An antibody Fv against UPF0235 protein E3J40_04600

The starting design is an antibody Fv modelled against UPF0235 protein E3J40_04600 from a Dehalococcoidia bacterium, lying across several target loops and a neighbouring helix. Every structure and every verdict on binding here comes from computation, not measurement.

Target: MEKEQVIVWVRVQPNASRNEVLGFKNGVLRVRIAAPPIKGKANQELIQYFSHILGIKKSTLTIAKGTTSKRKALGISGLTPDQVREQLAKLAMPKKGRPPV

Starting design: VH: EVQLQESGPSLVKPSQTLSLTCSVTGDSEDYKNLSWIRKFPGNKLEYMGYIGISGNTKYHPSLKSRISITRDTSKNQHYLQLSSVTTEDTATYYCANINQDYWGEGTLVTVSA VL: DIVLTQSPATLSVTPGDSVSLSCRASQSVDKYFHWYQQKSHESPRLLIKYASSRVSGIPSRFSGSGSGTDFTLSINSVETEDFGMYFCQQADSSLQTFGGGTKLEIK

Predicted complex (target, then binder):
């Protein structure tokens, strides 16, 4: 396995009705995932979701740590560190009128 | 699977705007983040800039006043415009997703009177 | 702006020789650093990513080392298909930059 070079810590809330980035809390990105936390389904959905919202291949995304944990290290190699920070800052911004969790 | 192809005029006159299209084919999320790179006749590479998934752009400072990178997601196309060209803009122009080793074939653009 | 300085500009060798190509960054880029090969009339080809990770399908005679500001690409026993241009790249900033290139040519 190649070393992952950009790490983002995420905390996954599985069994959600939709995939959604909720924002950063204490340096950890809170994310809802529309998949059960069984047999790697939540992990697969997390990878597919971030592939979609970051516009990069699934093969450039890995779960480097926390495969069986709600707190995971998401490894990203499809963007530079600056690009990751820029994209996640935009995704984590609250939108006016968005329903509370 | 994802294929990138540059197209546009091969000859542009000084002071005109160079306009290129990068056509993306295949089913992949990779086409949403795209870079433009050029190679000068002396084999020097210059990263010109990129457009990200949100439509955000970043440009090389030396080109900032002359460059525009845009896209049309309905056509799976990205566009490069470089205004006020001079003979120093003669180069082979590539579109690429560099981190995944996807480069177009490149298109040579000559700026000449 | 992160400036990458490659040396030497040209390296003339006989097939079978082993060589090292150098790239120095004007500031640390940690391990966010890549090496490309470009043969005549071809698009650049990624060889080494993150300073030392060889891309799948790249021959084992290619290896990379370094971190921070000083990076090296090594080719053990150069083969005839290896002649061409080699570029280093930093991928730490969102505006990536390339070195000026090293031409590997037959003596």
């Amino acid at each position: 396995m190649e070393k992952e070079q950009v790490i983002v810590w995420v905390r996954v809330q599985p069994n959600a009705s939709r995939n959604e980035v909720l924002g950063f809390k204490n340096g950890v990105l809170r994310v809802r995932i529309a998949a059960p936390p069984i047999k790697g389904k939540a992990n697969q959905e997390l990878i597919q979701y971030f592939s979609h919202i970051l516009g990069i291949k699934k093969s450039t995304l890995t779960i480097a740590k926390g495969t069986t944990s709600k707190r995971k290290a998401l490894g990203i190699s499809g963007l530079t560190p600056d690009q990751v920070r820029e994209q996640l800052a935009k995704l984590a911004m609250p939108k006016k009128g968005r329903p509370p969790v | 699977e994802v294929q990138l192809q540059e197209s546009g005029p091969s000859l542009v006159k000084p002071s005109q705007t160079l306009s290129l299209t990068c056509s993306v084919t295949g089913d992949s999320e990779d086409y949403k983040n795209l870079s433009w790179i050029r190679k000068f006749p002396g084999n020097k590479l210059e990263y010109m800039g990129y457009i990200g998934i949100s439509g955000n752009t970043k440009y090389h400072p030396s080109l900032k006043s002359r460059i525009s990178i845009t896209r049309d997601t309905s056509k799976n196309q990205h566009y490069l415009q470089l205004s006020s060209v001079t003979t120093e803009d003669t180069a082979t122009y590539y579109c690429a997703n560099i981190n995944q080793d996807y480069w177009g074939e490149g298109t040579l653009v000559t700026v000449s009177a | 702006d992160i400036v990458l300085t490659q040396s030497p500009a040209t390296l003339s060798v006989t097939p079978g020789d082993s060589v090292s190509l150098s790239c120095r960054a004007s500031q640390s880029v940690d391990k966010y650093f890549h090496w490309y090969q470009q043969k005549s009339h071809e698009s650049p080809r990624l060889l080494i990513k993150y300073a030392s990770s060889r891309v799948s399908g790249i021959p084992s005679r290619f290896s990379g080392s370094g971190s921070g500001t000083d990076f090296t690409l090594s080719i053990n026993s150069v083969e005839t298909e290896d002649f061409g241009m080699y570029f280093c790249q930093q991928a730490d900033s969102s505006l990536q930059t390339f070195g000026g290139g090293t031409k590997l040519e037959i003596k």

Binder residues carry HC for the heavy chain or LC for the light chain, and unmarked residues belong to the target. Numbering runs sequentially along each chain, not by an antibody scheme.

At the start, CDR-H1 lies along the target from His52 to Lys57, with HC Asn33 hydrogen bonding to the backbone of Leu54 and Gly55. CDR-H2 meets the helix bearing Gln83, Glu86 and Lys90, while CDR-H3 reaches Gly78 and Lys57. The light chain covers the target's N-terminal stretch, Ser77, and the run from Thr80 to Gln83. Each design is made from and compared with the best so far, called the reference.

1. What happens with HC Glu29→His in CDR-H1 and LC Asp92→Tyr in CDR-L3? Prediction: the modelled interface improves. LC Asp92 only grazes the target, whereas the tyrosine packs against Pro81 and uses its backbone to hydrogen bond with Thr80 and the backbone of Asp82. An aromatic ring suits proline, and removing a carboxylate near Asp82 may ease repulsion. HC His29 gives up the glutamate's hydrogen bond to His52, and HC Asn99 loosens from Gly78. The contacts point toward the tyrosine, but neither replacement is tested alone. Both enter the reference.

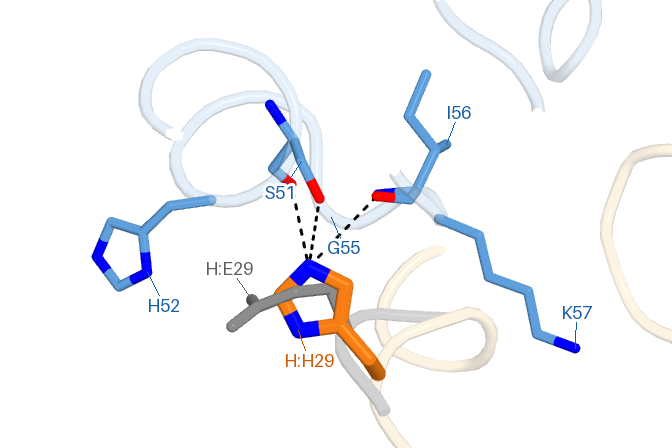
HC Glu29→His beside His52, Gly55 and Lys57, with the old side chain gray, the new one orange and target residues blue. Dashes in these pictures mark polar contacts in a single prediction; the text goes by what most predictions agree on, which may be fewer bonds.

2. What does HC Asn99→Ala do in CDR-H3? Prediction: modelled affinity stays about level. In this reference the asparagine merely brushes Ser77 and Gly78, and alanine does the same, so the amide seems to contribute little here. Elsewhere HC Tyr31 gains packing against Lys57, while HC Asp30 loses its salt bridge to it and LC Tyr50 its hydrogen bond to Ser77. The reference keeps asparagine.

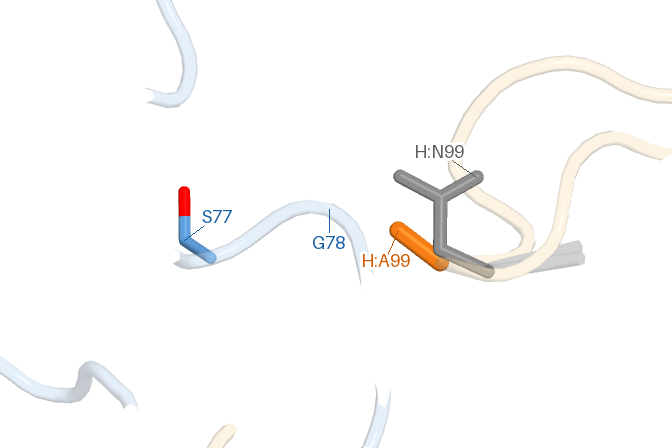
HC Asn99→Ala beside Ser77 and Gly78.

3. How does a charge reversal in CDR-H1, HC Lys32→Glu, play out? Prediction: computed affinity rises. Lysine rests against Gly55 and glutamate hardly reaches it, so the local contacts do not explain the gain. A negative charge may suit the neighbourhood of Lys57, although HC Asp30 loses its salt bridge there. Farther off, HC Asn99 now packs against Gly78 and hydrogen bonds to Gln83, and LC Ser94 gains a bond to the Gln83 backbone. The replacement is carried forward.

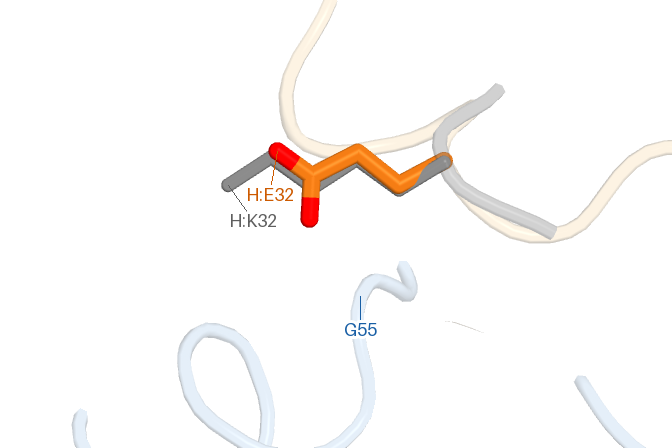
HC Lys32→Glu beside Gly55.

4. Suppose HC Asn33→Gln in CDR-H1 comes with LC Ser53→Lys in CDR-L2: what follows? Prediction: the modelled interface deteriorates. The lysine turns a hydrogen bond with Glu4 into a salt bridge. The longer glutamine, however, bonds to Gln83 and abandons the asparagine's contacts with Leu79, Gln87 and the backbone of Leu54 and Gly55. Those losses may outweigh the new charge pair. Neither replacement is kept.

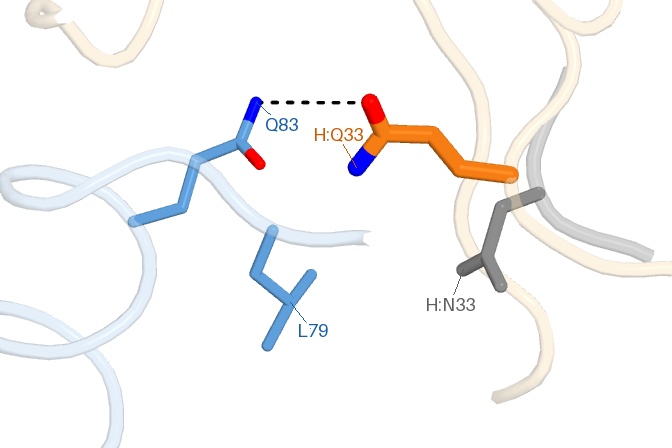
HC Asn33→Gln near Leu79 and Gln83, with the old binder laid onto the new pose.

5. What comes of HC Ser54→Lys in CDR-H2? Prediction: computed affinity falls sharply. The small serine sits against Lys90, whereas the lysine hydrogen bonds to the backbone of Ile53 instead. HC Asn33 also loses its hold on Leu54, Gly55 and Leu79. A long cationic side chain plausibly fits poorly beside Lys90 and shifts the binder. The reference stands.

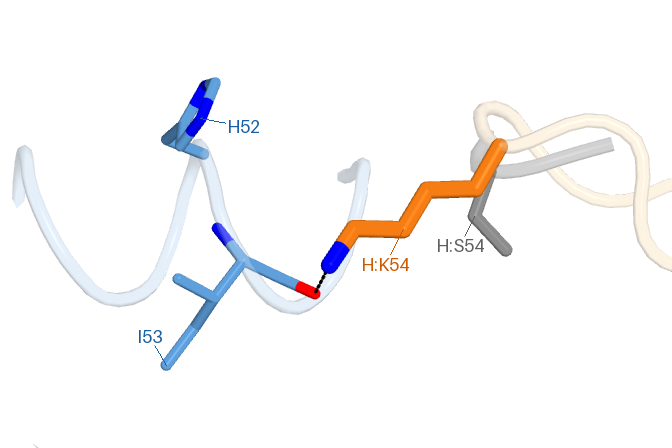
HC Ser54→Lys near His52 and Ile53, with the old binder superimposed on the new pose.

6. How does the design fare with HC Asn99→Arg in CDR-H3 and LC Tyr92→Trp in CDR-L3? Prediction: a loss of modelled affinity. Tryptophan preserves the backbone hydrogen bonds and the Pro81 contact, though not the packing against Asp82. Arginine still meets Gly78 but lacks the asparagine's contacts with Leu79 and Gln83, and HC Asn33 again lets go of the target backbone. Extra bulk at either site could be responsible. Both replacements are dropped.

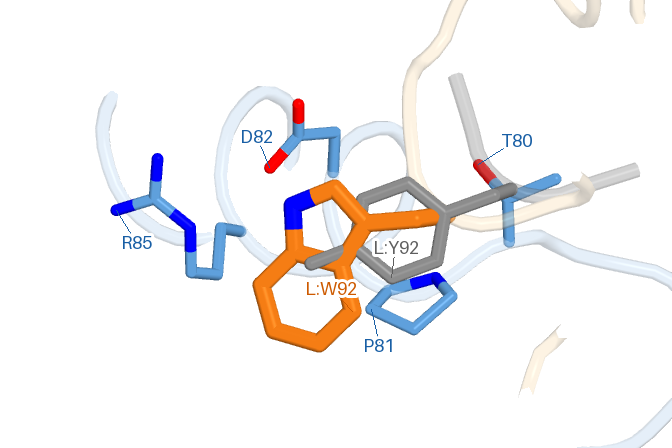
LC Tyr92→Trp with Thr80, Pro81, Asp82 and Arg85.

7. What about HC Lys58→Ser in CDR-H2, together with LC Tyr50→Arg and LC Ser53→His in CDR-L2? Prediction: a large loss of computed affinity. No reliable pose emerges, so the new contacts are unknown. In the reference, HC Lys58 forms a salt bridge with Glu86, which serine cannot reproduce. LC Tyr50 and LC Ser53 both engage Glu4, and the tyrosine also bonds to the Ser77 backbone. The loss cannot be assigned to any one replacement, and the reference is unchanged.

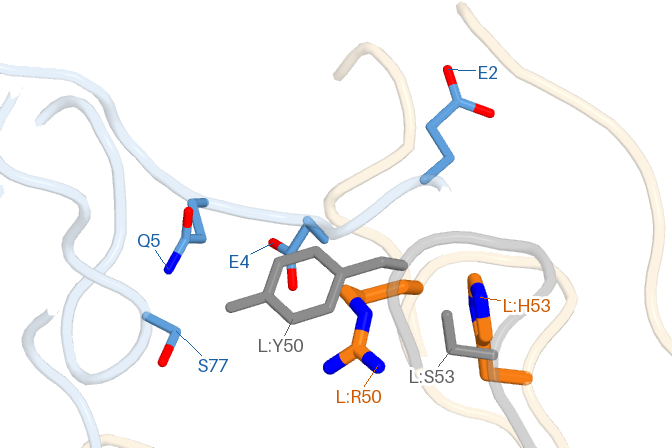
LC Tyr50→Arg and LC Ser53→His with Glu2, Glu4, Gln5 and Ser77.

8. Where do LC Tyr32→Asp in CDR-L1, and LC Tyr92→Ser and LC Ser94→Thr in CDR-L3, take the design? Prediction: expected affinity drops steeply. The binder cannot be placed with confidence. Both tyrosines pack against Pro81 in the reference, with LC Tyr32 also against Val6, while LC Ser94 hydrogen bonds to Gln83 and Glu86. Small polar residues would plausibly strip the aromatic cover from Pro81, though the threonine may contribute too. None is retained.

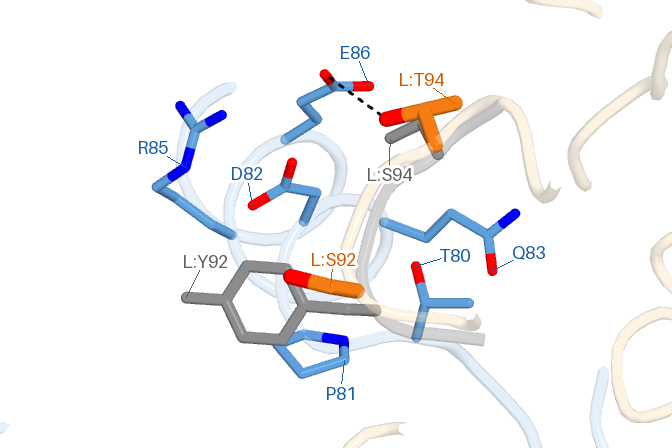
LC Ser94→Thr and LC Tyr92→Ser with Thr80, Pro81, Asp82, Gln83 and Glu86.

9. What does HC Asn99→Ala do on the present reference, which carries HC Glu32? Prediction: the modelled interface deteriorates badly. The asparagine now packs against Gly78 and Leu79 and hydrogen bonds to Gln83, and alanine retains only Gly78. HC Asn33 also loses Leu79 and Gln87. The contrast with design 2 suggests that the same side chain can be dispensable in one setting and important once it engages the target. Asparagine stays.

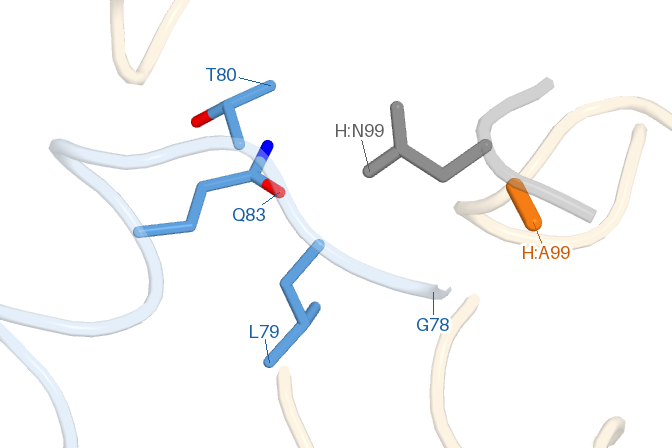
HC Asn99→Ala with Gly78, Leu79, Thr80 and Gln83.

10. What results from HC Tyr31→Asn in CDR-H1 and HC Tyr50→Arg in CDR-H2? Prediction: computed affinity falls a long way. HC Tyr31 packs against Lys57 and hydrogen bonds to it, while the shorter asparagine finds no lasting contact. Arginine keeps the packing of HC Tyr50 against Gln83 but not its hydrogen bond to Gln87. Lost reach at one site and a more flexible side chain at the other may both matter. The reference holds.

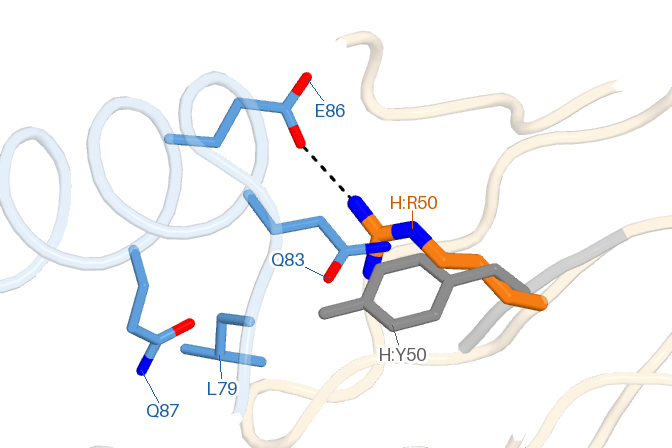
HC Tyr50→Arg with Leu79, Gln83, Glu86 and Gln87.

11. How do HC Asn33→Trp in CDR-H1, HC Ile98→Asn in CDR-H3 and LC Tyr50→Pro in CDR-L2 act together? Prediction: a gain in modelled affinity. Tryptophan keeps a hydrogen bond to the Leu54 backbone and spreads its ring over Leu79, Gln83 and Gln87. Unlike the glutamine of design 4, it pairs a donor with a broad packing surface. HC Asn98 bonds to Gln83 and the Gly78 backbone, where isoleucine has no stable contact, while HC Asn99 releases Leu79 and Gln83. Proline loses the tyrosine's bond to Ser77 but still meets Glu4, which LC Tyr32 and LC His34 now also engage. The credit belongs to the set, and all three enter the reference.

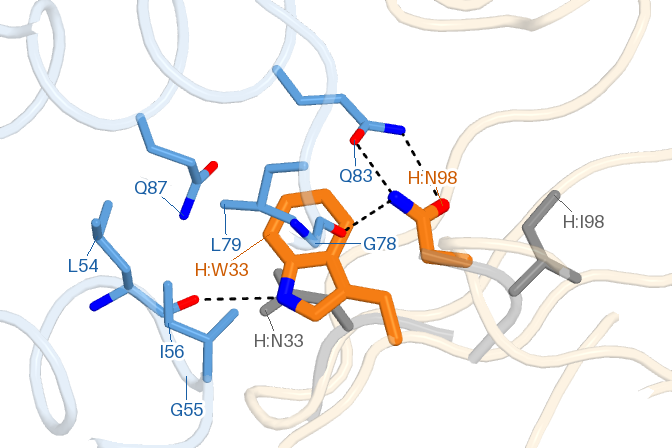
HC Asn33→Trp and HC Ile98→Asn with Leu54, Gly78, Leu79, Gln83 and Gln87.

12. What is the effect of HC Tyr31→His in CDR-H1 with HC Ile53→Gly in CDR-H2? Prediction: the modelled interface improves. Histidine lies against Gly55 and Ile56, where tyrosine lies against Lys57. Glycine gives up most of the isoleucine's contact with Gly55, and nearby HC Asn56 gains a hydrogen bond to Gln87. Smaller residues may let both loops settle around this part of the target, although their separate effects are unknown. This design becomes the reference.

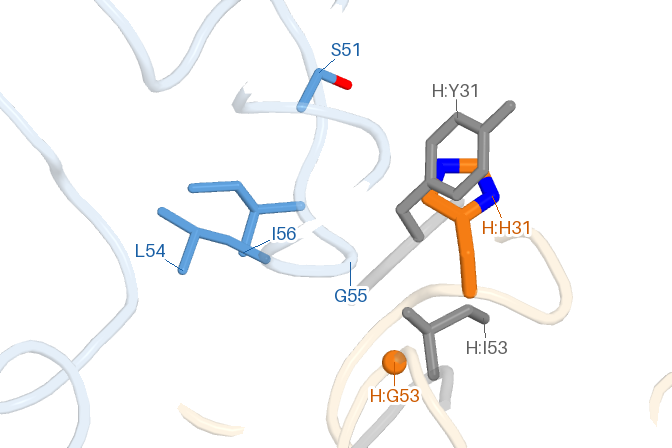
HC Tyr31→His and HC Ile53→Gly near Ser51, Leu54, Gly55 and Ile56, with the old binder laid onto the new pose.

13. What if CDR-L3 takes both LC Ala91→Pro and LC Ser94→Arg? Prediction: expected affinity falls sharply. The model offers no dependable pose. LC Ala91 only skims Glu4, Thr80 and Pro81, whereas LC Ser94 bonds to Glu86 and, through its backbone, to Gln83. Arginine could in principle pair with Glu86, but its bulk or the proline's rigidity may distort a loop that relies on backbone hydrogen bonds. Neither is adopted.

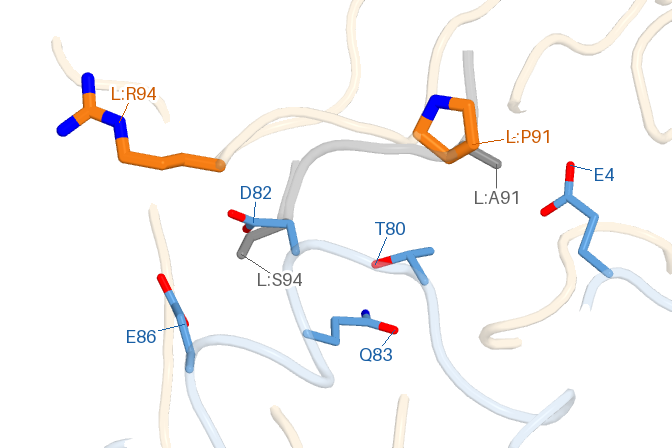
LC Ser94→Arg and LC Ala91→Pro with Glu4, Thr80, Asp82, Gln83 and Glu86.

14. How does HC Gly53→Asn in CDR-H2 combine with LC Tyr92→Leu in CDR-L3? Prediction: a large loss of modelled affinity. The asparagine makes hydrogen bonds that glycine lacks, to Gln87 and the backbone of Ile53 and Leu54, though HC Asn56 loses Gln87. Leucine scarcely reaches Pro81 and Asp82, the tyrosine's backbone bonds disappear, and LC Ser93 loses its bond to Thr80. The new heavy-chain contacts apparently fail to offset a loosened CDR-L3, and may carry costs of their own. The reference remains.

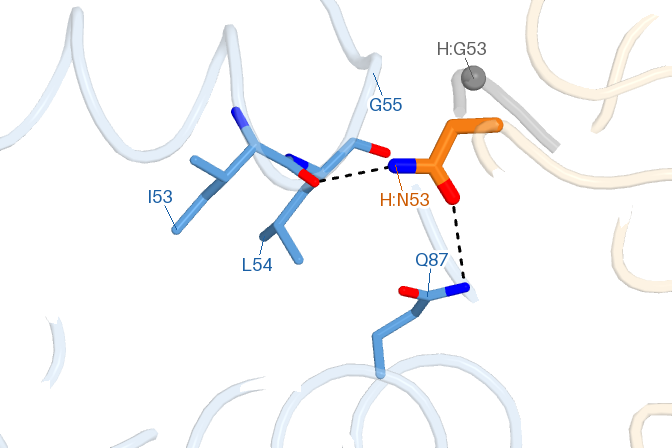
HC Gly53→Asn with target Ile53, Leu54, Gly55 and Gln87.

15. What follows from HC Tyr50→Ser in CDR-H2, LC Ser53→Glu in CDR-L2 and LC Tyr92→Met in CDR-L3? Prediction: the modelled interface deteriorates severely. The pose is too uncertain to read new contacts from. The replacements remove the rings that meet Gln83 and Pro81, and put a carboxylate where serine bonds to the backbone of Glu2. Lost packing and repulsion from the acidic N-terminal stretch are both plausible causes. All three are set aside.

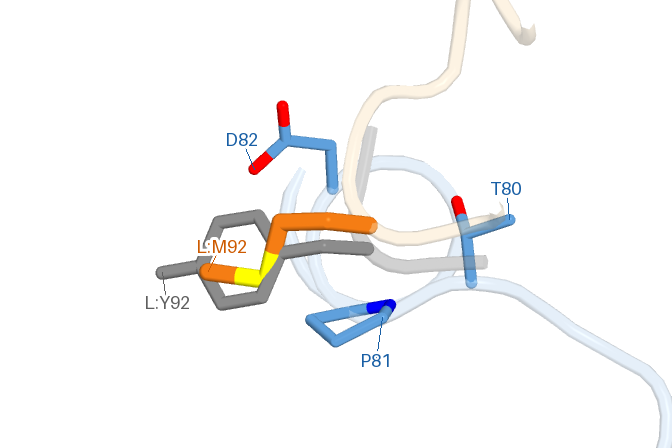
LC Tyr92→Met with Thr80, Pro81 and Asp82.

16. What happens with HC Tyr50→Arg in CDR-H2 and LC Phe33→Trp in CDR-L1? Prediction: computed affinity drops steeply. Again no trustworthy pose is found. In the reference, HC Tyr50 packs against Gln83, while LC Phe33 hardly meets Glu4, so a larger ring there might disturb the antibody's own packing. HC Arg50 also features in the large predicted loss of design 10, but is never tested alone. The reference is kept.

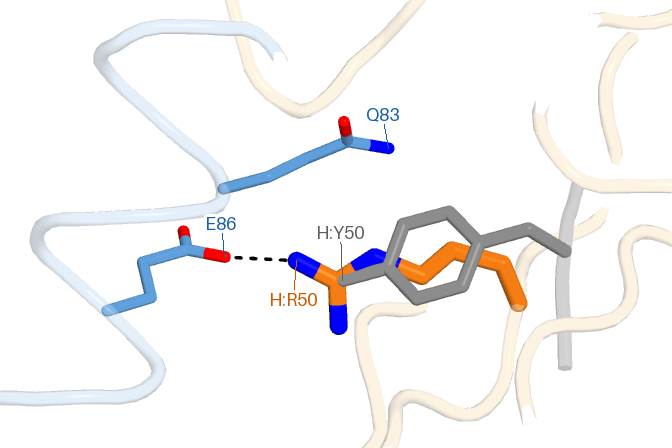
HC Tyr50→Arg with Gln83 and Glu86.

The best design overall is design 12, with a confidently modelled interface and a large predicted gain over the start. It carries HC Glu29→His, HC Tyr31→His, HC Lys32→Glu, HC Asn33→Trp, HC Ile53→Gly, HC Ile98→Asn, LC Tyr50→Pro and LC Asp92→Tyr.

Final design: VH: EVQLQESGPSLVKPSQTLSLTCSVTGDSHDHEWLSWIRKFPGNKLEYMGYIGGSGNTKYHPSLKSRISITRDTSKNQHYLQLSSVTTEDTATYYCANNNQDYWGEGTLVTVSA VL: DIVLTQSPATLSVTPGDSVSLSCRASQSVDKYFHWYQQKSHESPRLLIKPASSRVSGIPSRFSGSGSGTDFTLSINSVETEDFGMYFCQQAYSSLQTFGGGTKLEIK

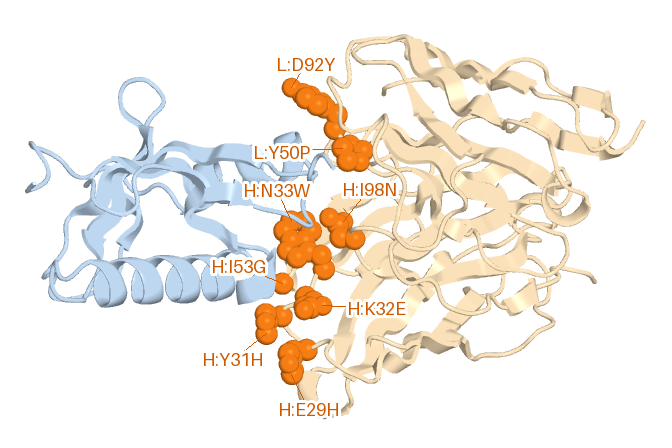
The whole final complex, with the target pale blue, the binder pale orange and side chains that differ from the start as orange spheres.

What, then, does this target want from a binder? The predictions favor aromatic packing and hydrogen bonding along Gly78 to Gln87. Tyrosines at LC 32 and LC 92 cover Pro81, HC Trp33 spans Leu79, Gln83 and Gln87, and HC Tyr50 rests against Gln83. Short amides at HC 98 and HC 99 bond to the Gly78 backbone, while the CDR-L3 backbone, with a small serine at LC 94, follows Thr80 to Gln83.

Around that centre, the predictions favor complementary charges: in the final model HC Glu32 pairs with Lys57, HC Lys58 with Glu86 and LC Lys31 with Glu2. They also lean toward small residues at HC 53 and HC 54. The clearest things to avoid, each tested alone, are lysine at HC 54 and alanine in place of an engaged HC Asn99. Replacing HC Tyr50, LC Tyr92 or LC Ser94 always accompanies a predicted loss, though only in combination with other replacements, so the predictions favor keeping them without establishing what each is worth.